How can an antibody grip a surface that mixes greasy patches with charged side chains and a small polar loop? That is the problem at this site on gacY, a Rho GTPase-activating protein from Dictyostelium discoideum. A binder has to cover exposed hydrocarbon while giving partners to the polar groups it takes out of water.

Target sequence: APLEDVINRPDNPGEIPVLFEKGIAYLSRRGLQVEGLFRLSGANSQIKSLRQGFDQGEDVDLEDVEDVHTVAGLLKLYLRELPSPLFPFDLYSSFIEISKGEQTKPQKVESLKLLLSLLPPANKALSKHLFKFLGKVIENSSVNKMNSVNLSIVFAPNLLKDKEGNVMDAVADAQFVNQVVQLILDNINILF

Starting antibody Fv: VH: QVQLVQSGAEVKKPGSSVKVSCKASGGTFSDYAMNWVRQAPGQGLEWIGQIIPIFGTANYNAKFQGRVTITVDKSTTTAYMELSSLRSEDTAVYFCARGPYYDWQSGYFDYWGQGTTVTVSS VL: DIQMTQSPSSLSASVGDRVTITCKASQDISSYVAWYQQKPGKAPKFLIYAASSLQSGVPDRFSGSGSGTDFTLTISSLQPEDFATYFCQQYDSYPYTFGQGTKLEIK

The two are predicted to dock like this:
Amino acid sequence: APLEDVINRPDNPGEIPVLFEKGIAYLSRRGLQVEGLFRLSGANSQIKSLRQGFDQGEDVDLEDVEDVHTVAGLLKLYLRELPSPLFPFDLYSSFIEISKGEQTKPQKVESLKLLLSLLPPANKALSKHLFKFLGKVIENSSVNKMNSVNLSIVFAPNLLKDKEGNVMDAVADAQFVNQVVQLILDNINILF
Amino acid sequence: QVQLVQSGAEVKKPGSSVKVSCKASGGTFSDYAMNWVRQAPGQGLEWIGQIIPIFGTANYNAKFQGRVTITVDKSTTTAYMELSSLRSEDTAVYFCARGPYYDWQSGYFDYWGQGTTVTVSS
Amino acid sequence: DIQMTQSPSSLSASVGDRVTITCKASQDISSYVAWYQQKPGKAPKFLIYAASSLQSGVPDRFSGSGSGTDFTLTISSLQPEDFATYFCQQYDSYPYTFGQGTKLEIK
């Protein structure tokens, strides 16, 4: 379902999907010190089952999930399966041009700030919650081993994609997609 | 074309170590997890562990934890598996096998090396 | 650890026969099953992922089905090159585990 539809459901009281609200809360309590958070895999069947429960409007209780990596996987799966990516298709080329450009990093950060301000309200709210949480993951990277480089590799393909994505273009752009997400991760306090 | 080429056969004594290499060519090395799987004579397949080259970190089947080290050299696109404290039951063909690592559908192995026979005998 | 149990352990069949091999997981693994073919002295060859999705280049006489705990590989009309050992593999969770294999022999 589109992100806007999810946040408007009667069973979704907040400004972000309840799946994300519960997932971030869970990972904030139990995940920040876990090595390989977001990199390692949880049980695929459990991730799928949890996703289906949230999609059907069930009151899913993540506290019963023992494997932290299952909840991390749930968040990644949600982002990947959005009909329109968190960073929408029509902004893809704009994000890529920031990473390809020869501007200074401060200039690129200012361009990112403008570009992020163009996100639809639901996308903007989810991005803020997600990246503020990822900032906490980075603060704990000495233990969890997930710094901004590692997180950009994991999250870039889940956050933005070319709508007409041709395999050759996707390969050629992969480094720039990773770089722009890393730049966001390195500047969370300024950008959100 | 994706190709995984492994090092040659090894004969080892109990208590020693073996290090098997797996050189990847074709395709994108960093987009996959490299797995190690073994097959004892006349037996089935047993997953040993994996490394995700872009992160450079490995995870292991608990059965082998403490005896196995999986590493990667990204510059040569070569993965390595070292198994120590060898026993006769470690006699097997050792395969490298790769698969996607990005999502919930990962964990299958779409390309396999030719295998490396390791014989442990006194 | 998730146990994968294949049956039968071996079978004999003729070219043109329809063959069914089953694989049972010790717990619900949804559709996270792959199937492989292995000929003597060779590495396994990837056939099917997600229980039923055929890898590119695999002949369509191969099919897979199942969900939950019970999975099936079917070869609709055996060819001479299909005589091999077949393995299922779960990839629901670590450690990944394989069935013990089913040897398909020419009658």

All structures and outcomes here are computed predictions, and none has been checked by experiment. Binder residues are marked VH or VL, and unmarked residues belong to the target. Numbering is sequential along each chain. Each candidate is built on, and compared with, the best design so far, called the reference.

## Candidate 1

Should I expect VH Trp104Gln/VL Tyr94Lys to leave binding intact, or change it?

Result: Change it, for the worse, in the prediction. In CDR-H3, VH Trp104 lies against Leu77 and Arg80. The glutamine keeps Arg80, reaches Lys76 and makes a backbone hydrogen bond to Asn44, but gives up Leu77. VL Lys94 only grazes Ser41, where the tyrosine rested. Losing either ring could be costly.

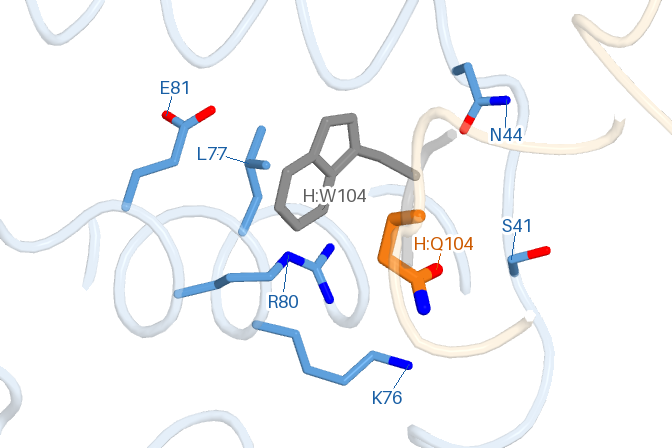
VH Trp104Gln near Lys76, Leu77 and Arg80, with the old side chain gray, the new one orange and target residues blue. Only one of the repeated predictions is pictured each time, with dashes for its possible hydrogen bonds; the text follows the consensus of the predictions, so the two can differ.

## Candidate 2

Would VH Trp104Phe/VH Gln105Trp/VL Tyr94Trp likely compromise the binder's hold?

Result: Yes, the modelled hold weakens. The binder shifts, with VH Trp105 covering Lys76, Leu77 and Arg80, while VH Phe104 joins VL Trp94 at Ser41. VL Ser30 loses Ser45 and Lys48, and new contacts elsewhere apparently do not compensate.

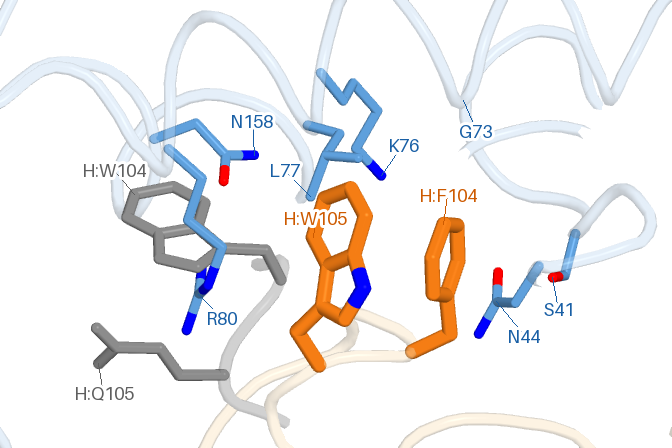
VH Trp104Phe/Gln105Trp near Ser41, Leu77 and Arg80, with the old binder laid onto the new pose.

## Candidate 3

Assuming the VH Trp104Tyr/Gln105Trp variant were built, would it beat the reference?

Result: Probably not; it is predicted to fall slightly short. VH Tyr104 meets Ile47 and Leu77 but leaves Arg80. VH Trp105, like the glutamine before it, finds no lasting partner, so its bulk seems to go unused.

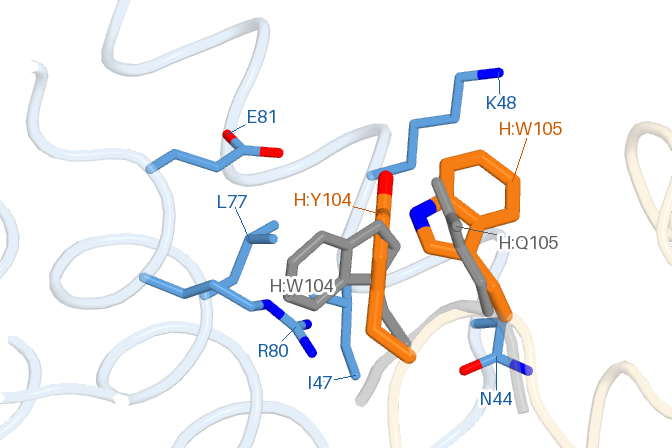
VH Trp104Tyr/Gln105Trp near Ile47, Leu77 and Arg80.

## Candidate 4

Would one anticipate VH Trp104Phe/Gln105Glu to bind less well than the reference?

Result: No; better binding is predicted, and both substitutions carry forward. VH Phe104 keeps Leu77 and Arg80 and adds Gly73 and Lys76, while VH Glu105 just brushes Asn44. The smaller ring may fit this helix better, and the acid may suit its basic residues, but their contributions cannot be separated here.

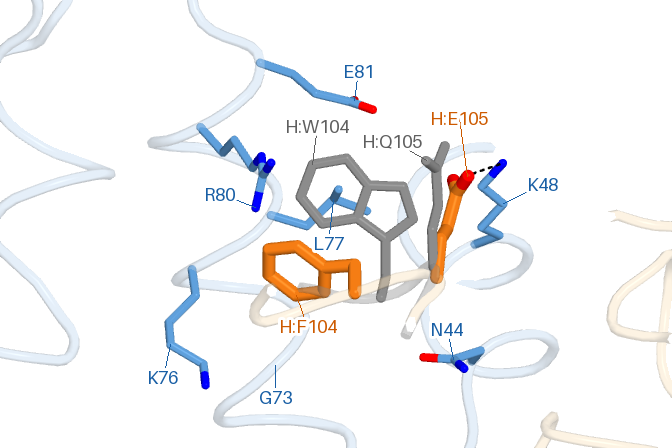
VH Trp104Phe/Gln105Glu near Asn44, Gly73, Lys76, Leu77 and Arg80.

## Candidate 5

Is VH Asp31Tyr a gain-of-affinity substitution?

Result: Yes, predicted affinity improves slightly, and this becomes the reference. The CDR-H1 aspartate hardly reaches Val171, whereas the longer tyrosine hydrogen-bonds to Asn178. That extra reach plausibly explains the gain.

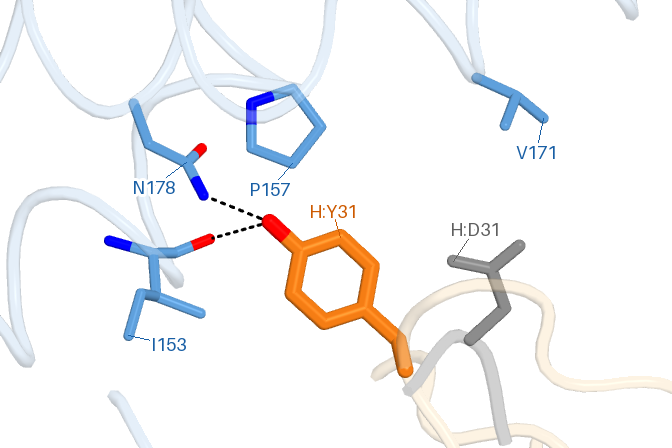
VH Asp31Tyr near Val171 and Asn178.

## Candidate 6

Should I expect VH Tyr31Asp/VH Glu105Trp/VL Tyr96Trp to preserve binding, or change it?

Result: Change it; computed binding is worse. Restoring VH Asp31 removes the bond to Asn178, and VH Asn59 leaves Leu40. VH Trp105 gains Lys48 and Leu77, while neither ring at VL 96 engages the target steadily. No single substitution can be blamed.

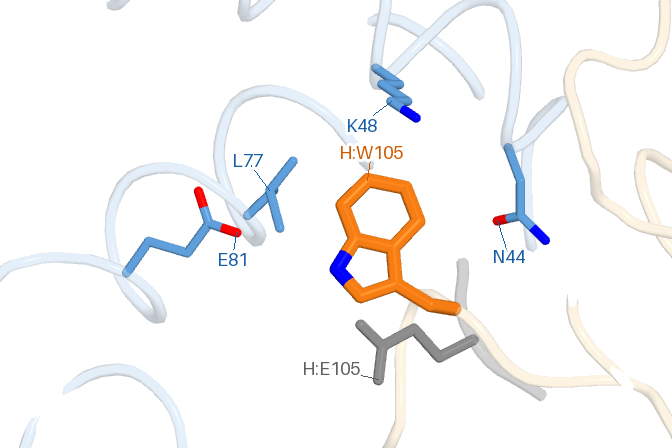
VH Glu105Trp near Asn44, Lys48 and Leu77.

## Candidate 7

Would VH Tyr31Asp/Glu105Asp likely loosen the binder's hold?

Result: Yes, slightly, in the prediction. VH Asp105 forms a salt bridge with Arg80 that the glutamate lacked, but VH Asp31 again forfeits Asn178. The small loss is consistent with undoing the tyrosine's small gain.

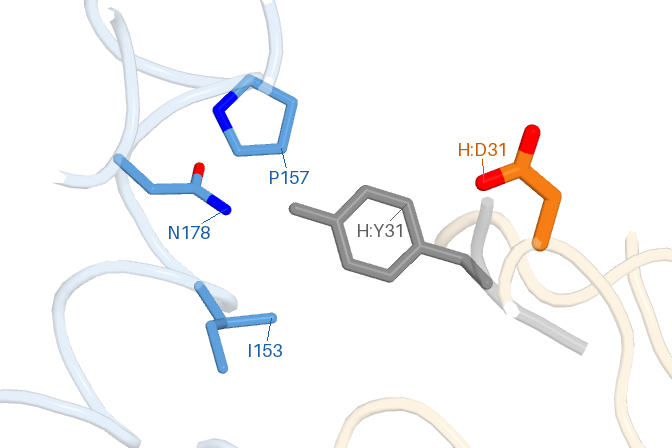
VH Tyr31Asp near Ile153, Pro157 and Asn178.

## Candidate 8

If the VH Phe55Thr variant were built, would it outdo the reference?

Result: Probably not; it is predicted to fall far short. This CDR-H2 phenylalanine nestles among Arg39, Asn150, Ile153 and Val154. With threonine, the binder cannot be placed reliably. A short, polar side chain presumably cannot replace a ring that covers aliphatic residues and lies against an arginine.

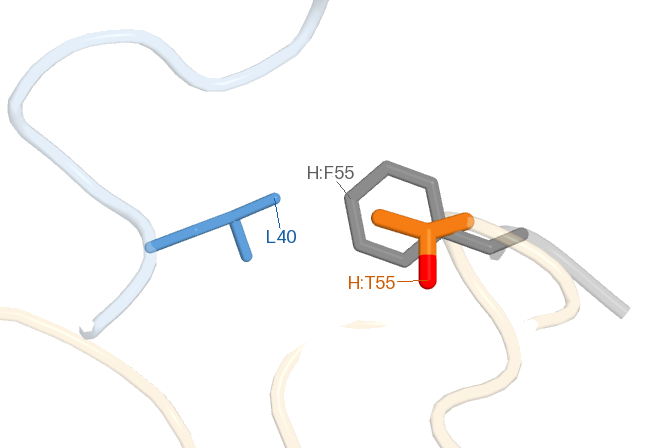
VH Phe55Thr near Leu40, with the old binder laid onto the new pose.

## Candidate 9

Would one anticipate weaker binding from VL Asp92His?

Result: Yes, far weaker binding is predicted. In CDR-L3, VL Asp92 hydrogen-bonds to the backbone of Asn44 and Ser45 and to the Ser45 side chain. A small carboxylate suits the exposed amide groups at the start of a helix, and histidine probably cannot copy that role. The variant's pose is too uncertain to describe.

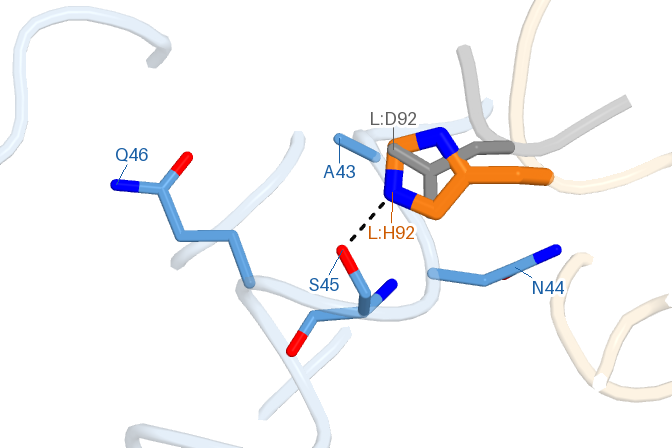
VL Asp92His near Ala43, Asn44 and Ser45.

## Candidate 10

Is VH Thr57Glu a substitution that raises affinity?

Result: Yes, computed affinity improves, and the glutamate joins the reference. The threonine's hydrogen bond to Arg39 gives way to packing against that residue. An acid may be welcome beside arginine, but no salt bridge appears and the like-charged Glu35 is close, so the contacts do not fully explain the gain.

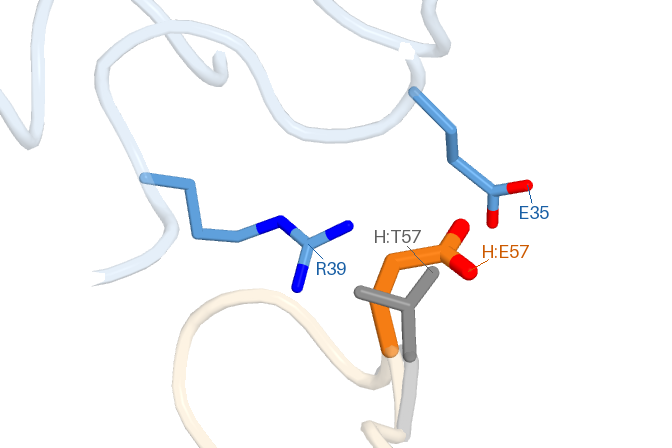
VH Thr57Glu near Glu35 and Arg39.

## Candidate 11

Should I expect VH Glu57Thr/Phe104Trp to leave binding as it is, or change it?

Result: Change it, with a predicted loss. VH Thr57 regains its hydrogen bond to Arg39 but undoes a favorable substitution. VH Trp104 touches Leu77 without the phenylalanine's hold on Lys76 and Arg80, which may add to the cost.

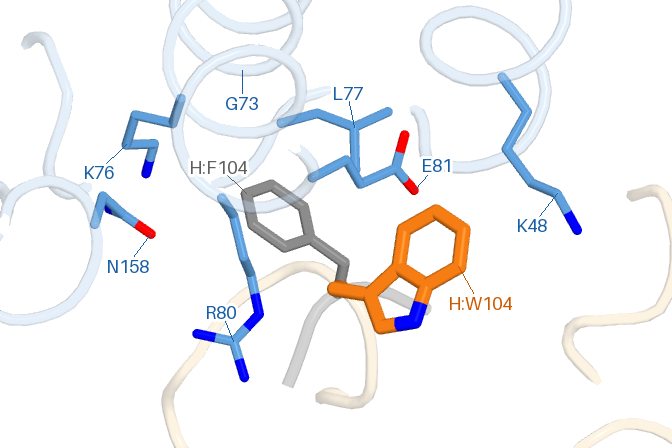
VH Phe104Trp near Lys76, Leu77 and Arg80.

## Candidate 12

Would VH Phe104Thr/VH Glu105Phe/VL Ser31Asp likely compromise the hold?

Result: Unlikely; the modelled hold stays about the same, and the reference stands. The binder shifts so that VH Phe105 takes over the Leu77 patch and VH Thr104 moves to Ser41. Salt bridges join VL Asp31 to Lys48 and VH Glu57 to Arg39. One ring seems able to stand in for its neighbor.

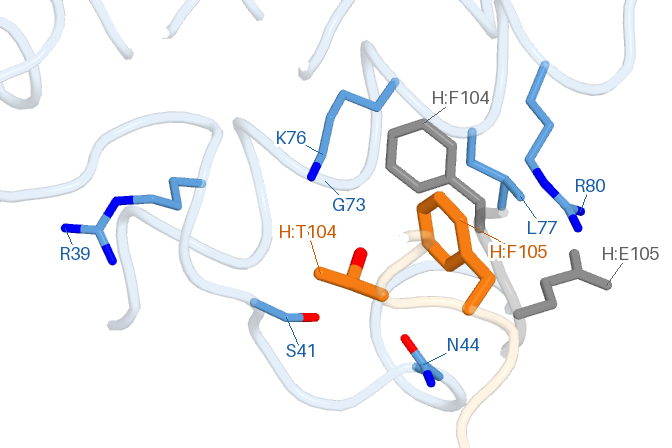
VH Phe104Thr/Glu105Phe near Ser41, Leu77 and Arg80, with the old binder laid onto the new pose.

## Candidate 13

Assuming VH Phe104Glu/Glu105Trp were built, would it beat the reference?

Result: Probably not; predicted binding falls short. The pose shifts, placing VH Trp105 over Gly73, Lys76, Leu77 and Arg80, while VH Glu104 hydrogen-bonds to Ser41. These contacts resemble those of the previous candidate and do not readily explain the loss.

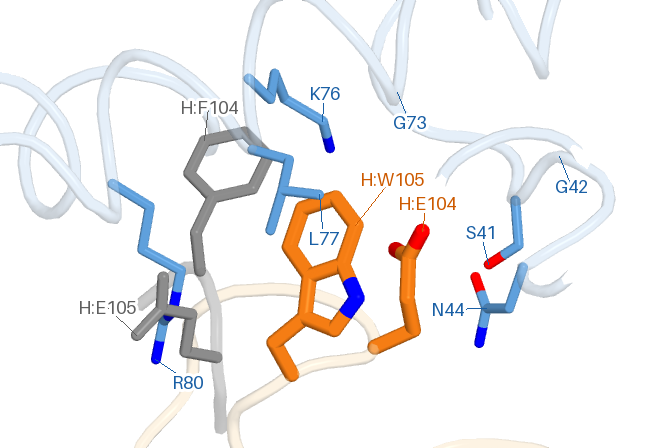
VH Phe104Glu/Glu105Trp near Ser41, Lys76 and Arg80, with the old binder laid onto the new pose.

## Candidate 14

Would one anticipate VH Gln50Tyr to bind less well than the reference?

Result: No, comparable binding is predicted, and the glutamine stays. It has no persistent target contact, and the tyrosine merely skims Leu40, probably burying too little surface to matter. VH Tyr101 also loses its bond to the Arg39 backbone.

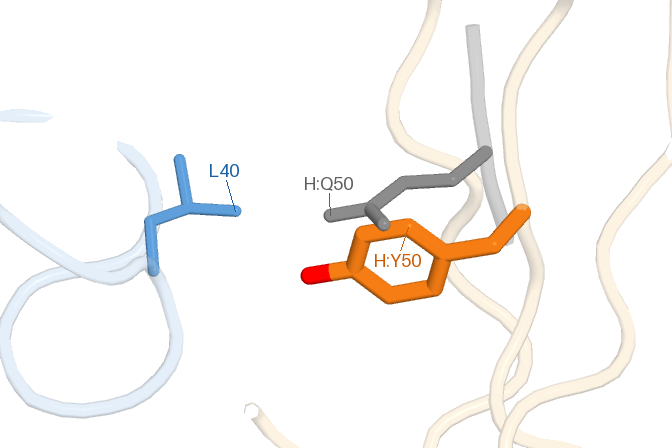
VH Gln50Tyr near Leu40.

## Candidate 15

Is VH Gly27Tyr/VH Glu105Trp/VL Ser93Arg a gain-of-affinity combination?

Result: Yes, predicted affinity improves slightly, and all three carry forward. In a shifted pose, VH Trp105 covers Lys76, Leu77 and Arg80. VH Phe104 moves to Arg39 and Val154, its backbone bonding to Ser41, and VH Asp103 forms a salt bridge with Arg80. VL Arg93 keeps the serine's contact with Ala43 and adds a hydrogen bond to Ser45, while VH Tyr27 has no steady partner. The credit belongs to the set.

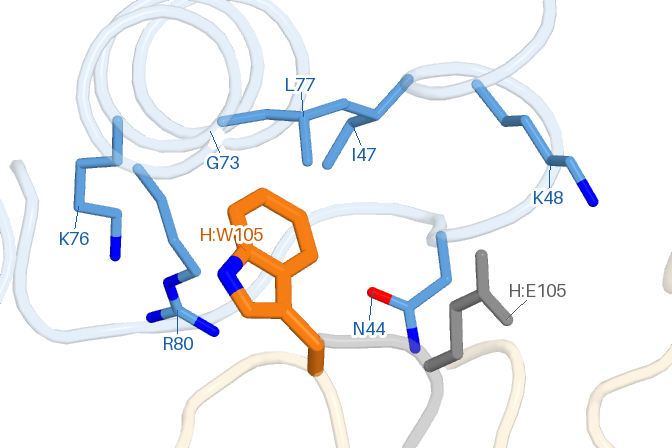
VH Glu105Trp near Lys76, Leu77 and Arg80.

## Candidate 16

Should I expect VH Phe104Thr to leave binding intact, or change it?

Result: Leave it intact, as modelled, and the reference is unchanged. Threonine gives up Arg39 and Val154 but rests against Ser41 and keeps the backbone bond to it. With VH Trp105 covering Leu77, a ring at VH 104 appears dispensable.

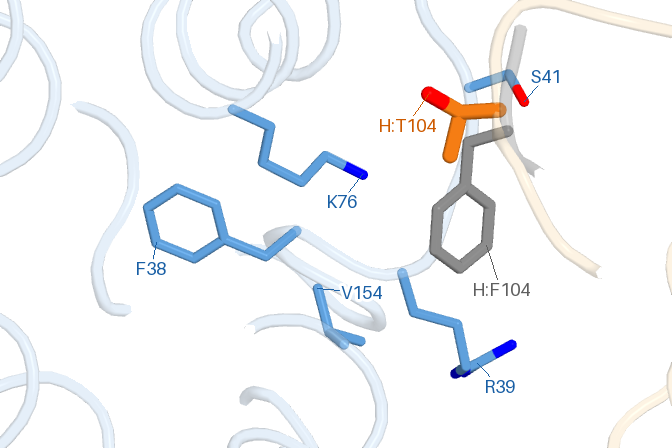
VH Phe104Thr near Arg39, Ser41 and Val154.

## Candidate 17

Would VH Gln50Tyr/VH Phe104Tyr/VL Ser31Asp likely weaken the hold?

Result: Unlikely; the predicted hold is about the same, and none is kept. VH Tyr104 leaves Arg39, Ser41 and Val154 for Arg80, which VH Trp105 releases. VL Asp31 gains a salt bridge with Lys48, and VH Tyr50 grazes Leu40. Gains and losses may simply cancel.

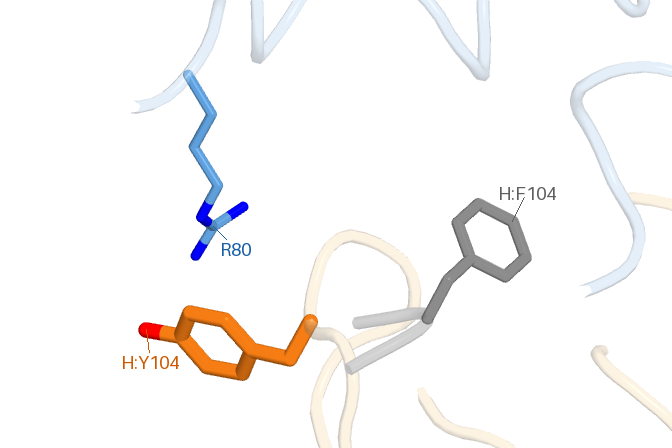
VH Phe104Tyr near Arg80, with the old binder laid onto the new pose.

## Candidate 18

If VH Phe104Glu/Ser106Thr were built, would it beat the reference?

Result: Probably not; they are predicted to be even, so the reference stays. VH Glu104 retains the backbone bond to Ser41 and forms a salt bridge with Lys76, perhaps offsetting the lost ring. Neither residue at VH 106 settles against the target.

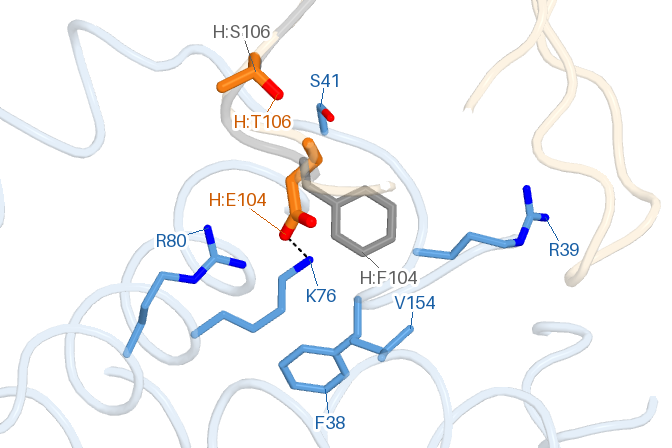
VH Phe104Glu/Ser106Thr near Arg39, Ser41 and Lys76.

## Candidate 19

Would one anticipate poorer binding from VH Asp103Trp?

Result: No, computed binding is comparable, and the aspartate stays. Tryptophan sacrifices the Arg80 salt bridge and scarcely reaches Val167, while VH Phe104 returns to Leu77 and Arg80. Either the bridge contributes little or the rearrangement makes up for it.

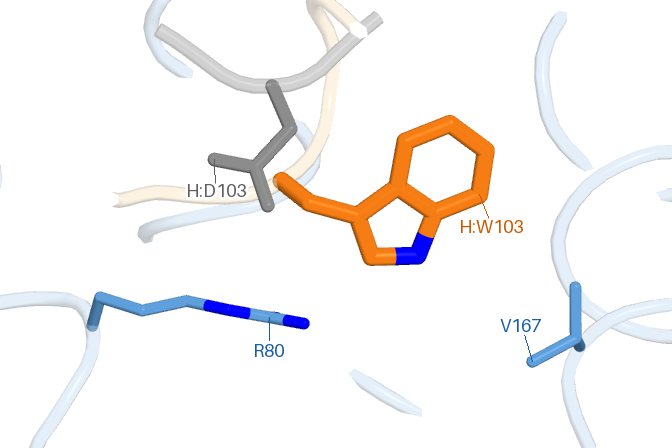
VH Asp103Trp near Arg80 and Val167.

## What the predictions favor

The best design is candidate 15, with a confidently modelled interface and predicted binding far better than the start. It carries VH Gly27Tyr/Asp31Tyr/Thr57Glu/Trp104Phe/Gln105Trp and VL Ser93Arg.

Final sequence: VH: QVQLVQSGAEVKKPGSSVKVSCKASGYTFSYYAMNWVRQAPGQGLEWIGQIIPIFGEANYNAKFQGRVTITVDKSTTTAYMELSSLRSEDTAVYFCARGPYYDFWSGYFDYWGQGTTVTVSS VL: DIQMTQSPSSLSASVGDRVTITCKASQDISSYVAWYQQKPGKAPKFLIYAASSLQSGVPDRFSGSGSGTDFTLTISSLQPEDFATYFCQQYDRYPYTFGQGTKLEIK

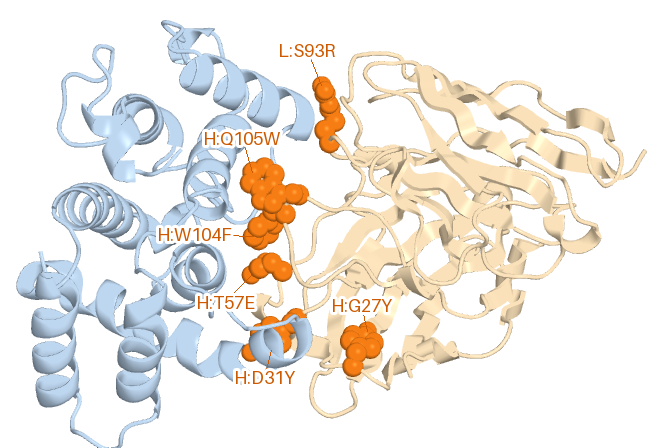
The whole final complex, with the target pale blue, the binder pale orange and side chains that differ from the start as orange spheres.

Above all, the predictions favor keeping two anchors: the aromatic VH Phe55 against Arg39, Ile153 and Val154, and the small, acidic VL Asp92 at Asn44 and Ser45. Only one replacement is tested at each, but both bring large predicted losses. Glutamate at VH 57 is favored over threonine beside Arg39. Tyrosine at VH 31 is mildly favored over aspartate, although its partner changes from Asn178 to Ala174 in the final pose.

The helix bearing Lys76, Leu77 and Arg80 appears to want an aromatic ring from CDR-H3, presumably because the stems of the basic residues extend the leucine's nonpolar surface. Phenylalanine at VH 104 can supply it, as can a ring at VH 105, though tryptophan there also appears in several losing combinations. In the final setting, VH 104 tolerates threonine, and also tyrosine or glutamate alongside other substitutions.

The predictions argue against disturbing either anchor, leaving Leu77 uncovered, or relying on extra bulk and salt bridges. Candidates that add a bridge to Lys48 or Lys76, or a ring that only skims Leu40, bring no predicted gain.